Client: A glutamine stands out on a helix beside a largely greasy patch of my target, the CinA C-terminal domain-containing protein from Bacteroidota.

The target sequence: MKQKANELIRRMQTDGLTLVLAESMTCGLAAMKLSSCIGVSDVLTASVVCYTPEAKMQLLNVKQTSIQRYTCESTEITHQMVLNLSKLVKANIYAAVTGLASSNGSETKDKPVGTVFYAIRYRNKTHDFRKVFRGSPLEIKKKAAVGLFTLILNLIREEG

My starting minibinder: SNSLTIEKERLENLVMVTLTITTPKGKNKAILILAAKKDKDVDVKVLFDPEKGKILALEIKIS

Consultant: That is target Q58. The binder's third strand pairs with the target strand carrying S47 to V49, while its fifth runs past Q58 and L88. All structures and binding outcomes here are computed predictions, not measurements. Each round builds on the baseline, the best design so far.

Client: Take K54→R + I55→L, in the fifth strand. Binder K54 grazes target M57, Q58 and N61, while binder I55 rests on target L59 and hydrogen-bonds through its backbone to Q58 and N61. Would binding suffer?

Consultant: No, it is predicted to hold steady, so the baseline stays. Leucine keeps isoleucine's contacts and arginine remains peripheral. Both replacements probably preserve the local chemistry.

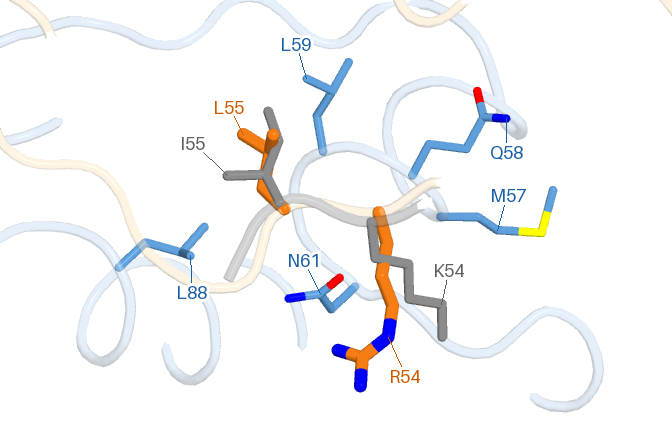
K54→R + I55→L near target M57, Q58, L59 and N61, with old side chains gray, new ones orange and target residues blue. Only one of the repeated predictions is pictured each time, with dashes for its possible hydrogen bonds; the discussion ignores those that don't recur across predictions.

Client: Binder N28, in the third strand, lies against target E54 and hydrogen-bonds to Q58. Any penalty from N28→Q?

Consultant: Yes, a predicted penalty, and N28 stays. The variant has no reliable placement on the target. The extra methylene may push the amide beyond its partner.

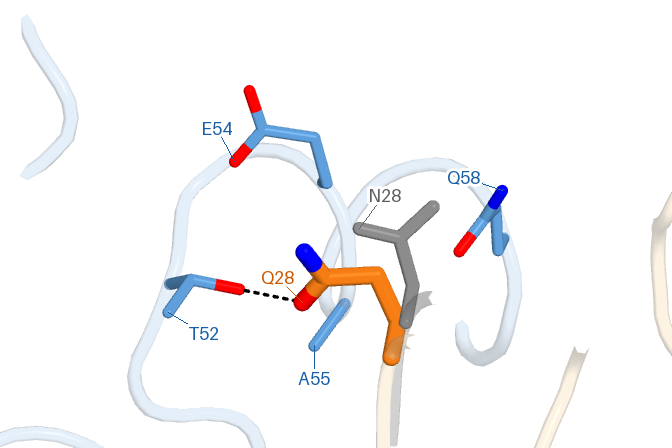
N28→Q beside target E54, A55 and Q58.

Client: Binder loop residue K37 brushes target S41, and fifth-strand I60 brushes target T45, A46 and V89. Does K37→P + I60→A make the binder stickier?

Consultant: No, less sticky in the prediction, so both are dropped. Its position becomes uncertain. Proline could strain the loop, or alanine could weaken the strand, but their effects cannot be separated.

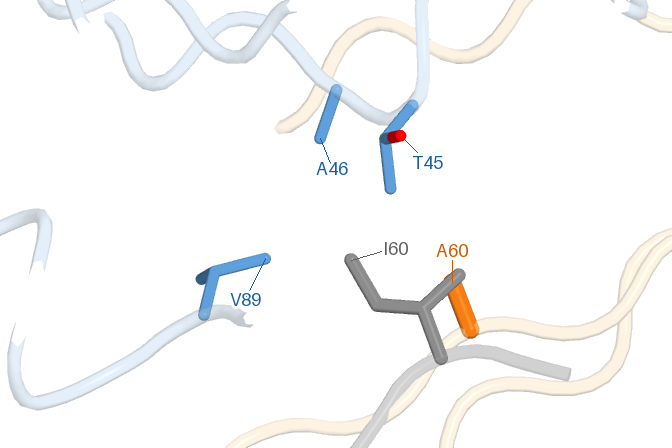
I60→A near target T45, A46 and V89.

Client: Binder L34, in the third strand, sits against target A46. Rank L34→N against the baseline: which binds more strongly?

Consultant: Neither; they look equivalent computationally, so L34 stays. Asparagine hydrogen-bonds to the backbone of target T45, perhaps offsetting the lost greasy contact. Nearby, binder A35 gains target S35, while binder I33 loses target V49.

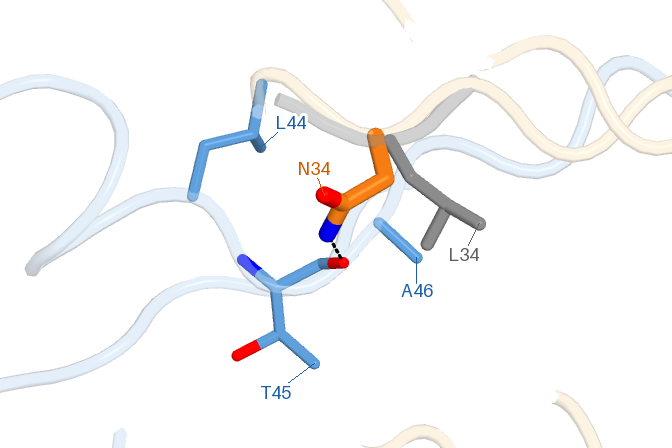
L34→N beside target L44, T45 and A46.

Client: Binder I55 still rests on target L59, its backbone bonded to Q58 and N61. Where does I55→T stand relative to the baseline?

Consultant: Ahead in predicted binding, making it the new baseline. Threonine keeps the contacts with target L59 and N61, and its hydroxyl bonds to the backbone of Q58. Some packing shifts elsewhere, but the likely benefit is a side chain that offers both a methyl to a greasy neighbour and a hydroxyl to exposed backbone.

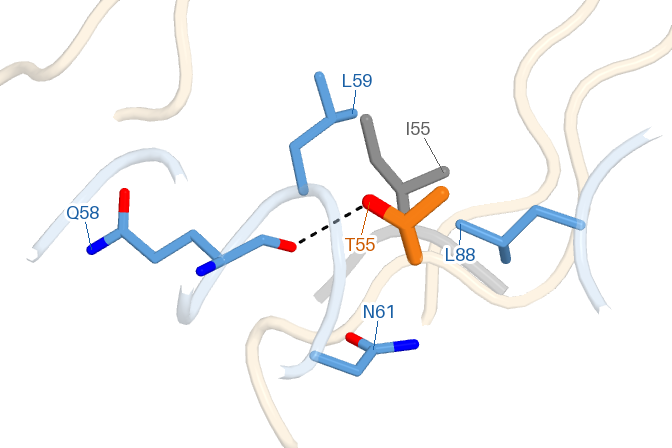
I55→T among target Q58, L59, N61 and L88.

Client: Binder I33 nestles against target G28, A31 and V49 and pairs backbones with S47. Binder L56, in the fifth strand, just reaches target L88. With I33→V + L56→W, would binding suffer?

Consultant: Yes, severely in the prediction, and neither is kept. No dependable complex emerges. Valine may underfill the space beside those small target residues, or tryptophan may crowd its surroundings.

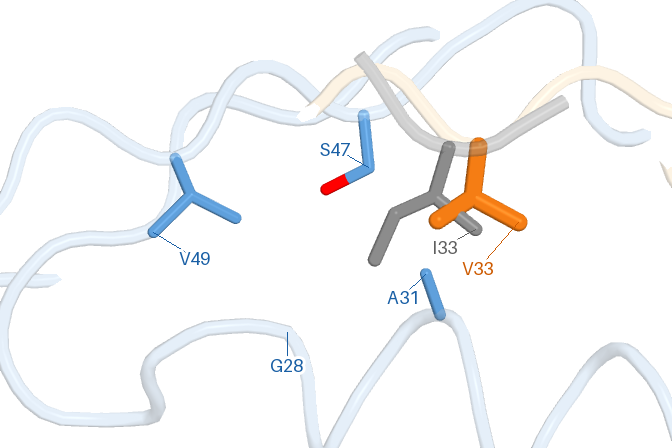
I33→V against target G28, A31, S47 and V49.

Client: Binder I31, in the third strand, pairs its backbone with target V49. Any penalty from I31→F?

Consultant: None; it is a predicted bonus and joins the baseline. Phenylalanine keeps the backbone bond and also lies against V49, though binder L14 loses target S35. The ring probably covers hydrophobic surface that isoleucine leaves open.

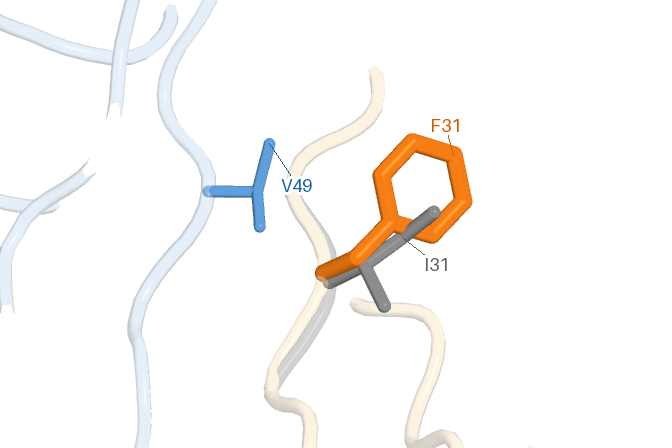
I31→F beside target V49.

Client: Binder T55 now bonds to target Q58 through both backbone and hydroxyl, bonds to N61 and touches L59. Does T55→L make it stickier?

Consultant: No, it is modelled as far less sticky, so T55 stays. Leucine touches target L59 and L88, and other binder residues gain packing, but the hydroxyl bond and the N61 bond vanish. Those polar links apparently outweigh extra greasy contact.

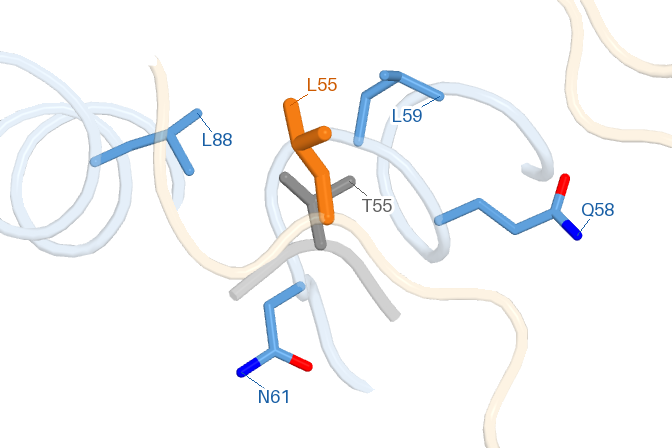
T55→L among target Q58, L59, N61 and L88.

Client: In the third strand, binder K29 skims target A55, and binder A35 touches target S35 and V40. Which binds more strongly, K29→L + A35→P or the baseline?

Consultant: The variant is predicted to be stronger, and both replacements carry forward. Leucine still only skims target A55, while proline meets target V40, S41 and L44. Its ring may fit this patch and stiffen the strand's end, though the credit belongs to the pair.

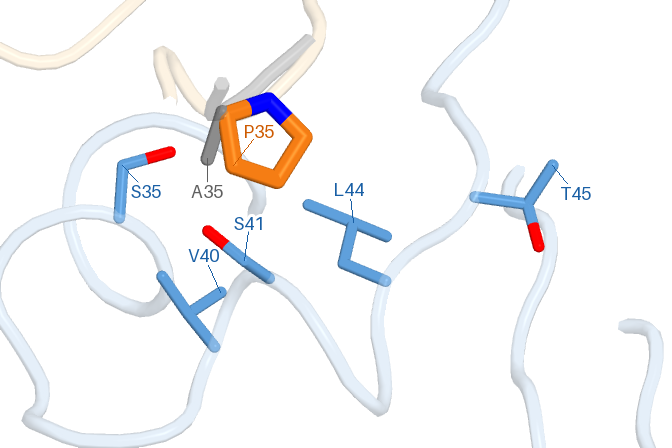
A35→P near target S35, V40, S41 and L44.

Client: Binder G53, in the fifth strand, makes only glancing contact with target Q58. Where does G53→Y stand?

Consultant: Far behind the baseline in the prediction, so glycine stays. The variant cannot be placed with confidence. Such a slight contact hardly explains that; the binder's fold may need glycine's backbone freedom or lack room for a ring.

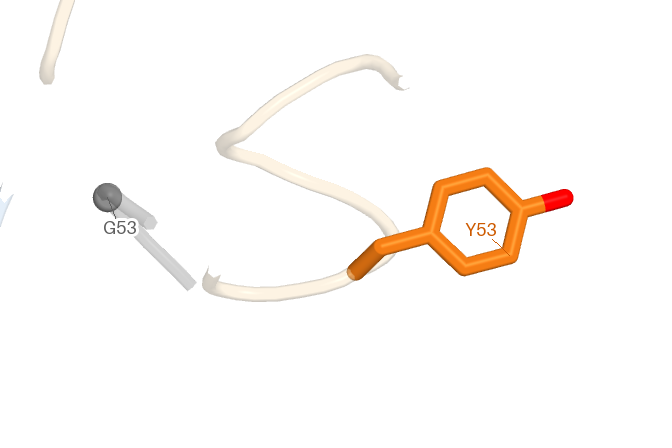
G53→Y laid onto the earlier design's pose, with no target residue close enough to draw.

Client: Binder L58, further along that strand, pairs backbones with target L88 and leans on V89. Would binding suffer with L58→Y?

Consultant: Yes, a large loss is expected, and leucine remains. There is no trustworthy bound arrangement. Tyrosine may be too long and polar for this greasy spot, disturbing the backbone pairing.

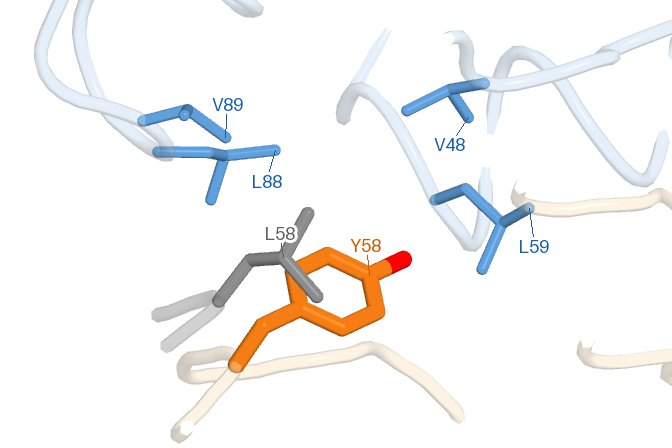
L58→Y near target V48, L59, L88 and V89.

Client: Binder L29 only grazes target A55. Any penalty from L29→A?

Consultant: Yes, a computed penalty, so L29 stays. Alanine grazes the same residue, so contacts do not explain it. Leucine may support the binder's own strand better.

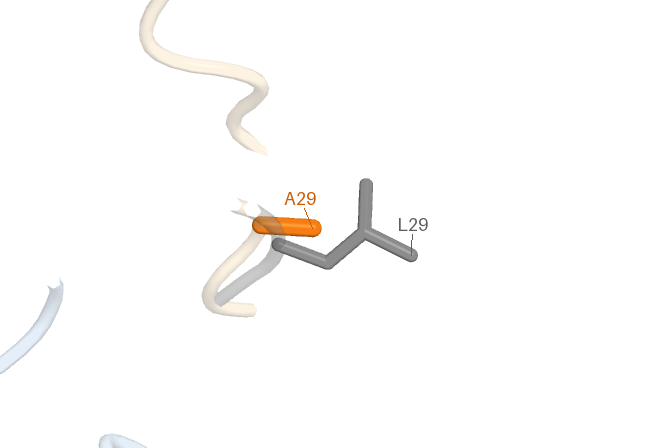
L29→A, with no target residue close enough to draw.

Client: Back to binder T55, with its bonds to target Q58 and N61 and its contact with L59. Is T55→I stickier?

Consultant: No, less sticky by prediction, and threonine is retained. Isoleucine keeps the backbone pairing with Q58 and the L59 contact but loses the other bonds, although binder K54 picks up target N61. Both residues are beta-branched, which points again to the hydroxyl.

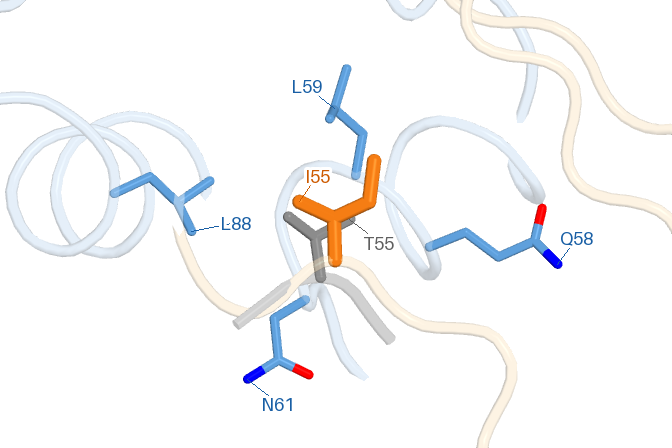
T55→I among target Q58, L59, N61 and L88.

Client: Binder L29 brushes target A55, and binder L32, in the same strand, rests on target V48. How does L29→I + L32→M rank against the baseline?

Consultant: The baseline is predicted to bind far more strongly and stays. Isoleucine reaches target E54. Methionine leaves V48 to touch and pair backbones with V49, which binder I33 loses. That suggests the paired strands shift, though either replacement could be responsible.

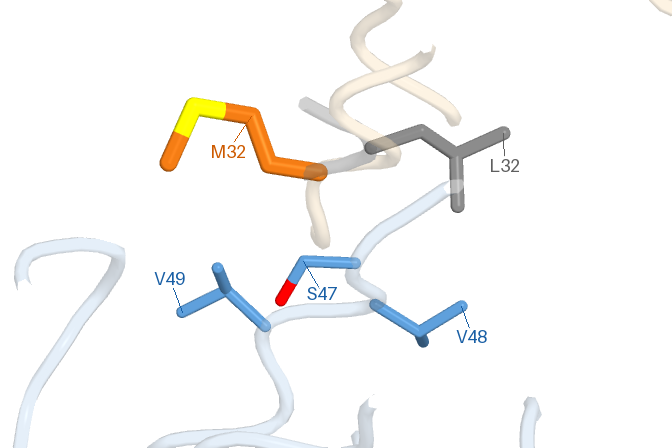
L32→M along target S47, V48 and V49.

Client: Neither binder L11, in the first strand, nor I62, in the fifth, has a lasting target contact. Where does L11→T + I62→K stand?

Consultant: Ahead in predicted binding, so both enter the baseline. Threonine stays off the interface. Lysine bonds to the backbone of target L44 and T45 and lies against T45, which binder I60 now touches too. An amine reaching loop carbonyls is a plausible reason, but its effect is not isolated.

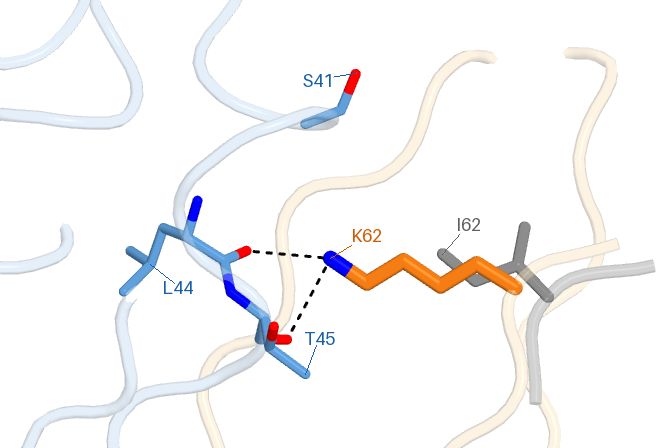
I62→K near target S41, L44 and T45.

Client: Binder L34 still sits against target A46. Would binding suffer with L34→F?

Consultant: Yes, it is expected to weaken, so L34 stays. Phenylalanine touches A46 too, but binder L14 loses target M32, and binder I60 loses target T45. With asparagine tolerated earlier, bulk seems to be the problem.

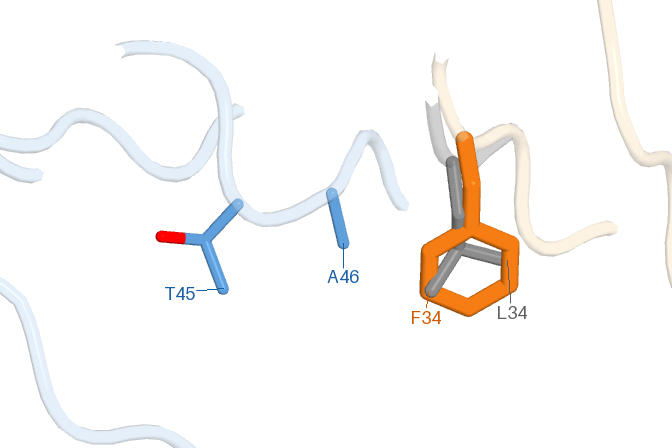
L34→F beside target T45 and A46.

Client: Binder L32 rests on target V48, while binder F48, in the fourth strand, has no consistent target contact. Any penalty from L32→F + F48→S?

Consultant: Yes, a heavy predicted penalty, and both are discarded. The docking becomes unreliable. The new ring may crowd the strand pairing, or serine may deprive the binder's fold of hydrophobic support.

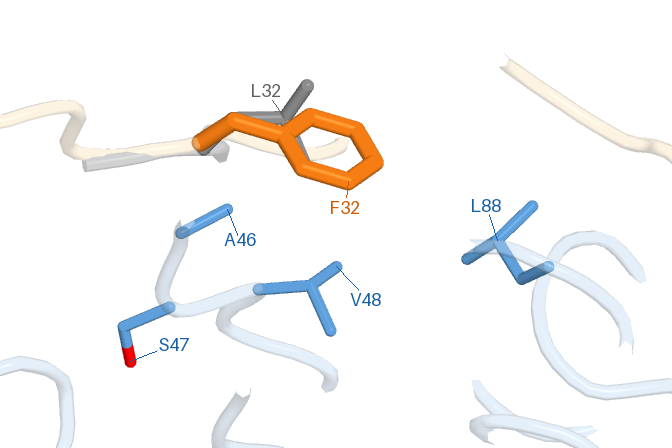
L32→F near target A46, S47, V48 and L88.

Client: Which design comes out best overall?

Consultant: The one carrying L11→T + K29→L + I31→F + A35→P + I55→T + I62→K. It is predicted to bind far better than the start, with a confidently modelled interface.

Its sequence: SNSLTIEKERTENLVMVTLTITTPKGKNLAFLILPAKKDKDVDVKVLFDPEKGKTLALEIKKS

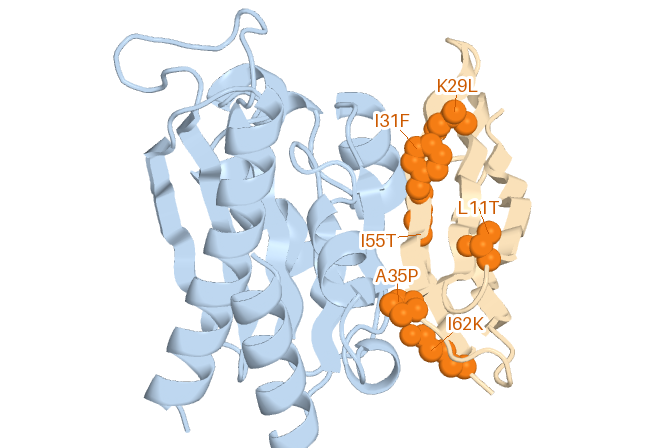
The whole final complex, with the target pale blue, the binder pale orange and side chains that differ from the start as orange spheres.

Client: So what does this target want from a binder?

Consultant: The predictions favor a strand paired with target S47 and V49 and lined with hydrophobic side chains. That means an aromatic ring at binder position 31 against target V49, leucine at 32 on target V48, and isoleucine at 33 beside target G28 and A31. Binder position 34 accepts leucine or asparagine, and L58 suits target L88 and V89.

Around that core, they favor well-placed polar groups: binder N28's short amide for target Q58, and binder T55's hydroxyl for that glutamine's backbone. Binder P35 against target V40 and L44, and binder K62 at the backbone of target L44 and T45, also look useful, though each arrives with another replacement.

They disfavor aromatic bulk at binder positions 34, 53 and 58, a longer amide at 28, alanine at 29, and purely greasy side chains in place of T55.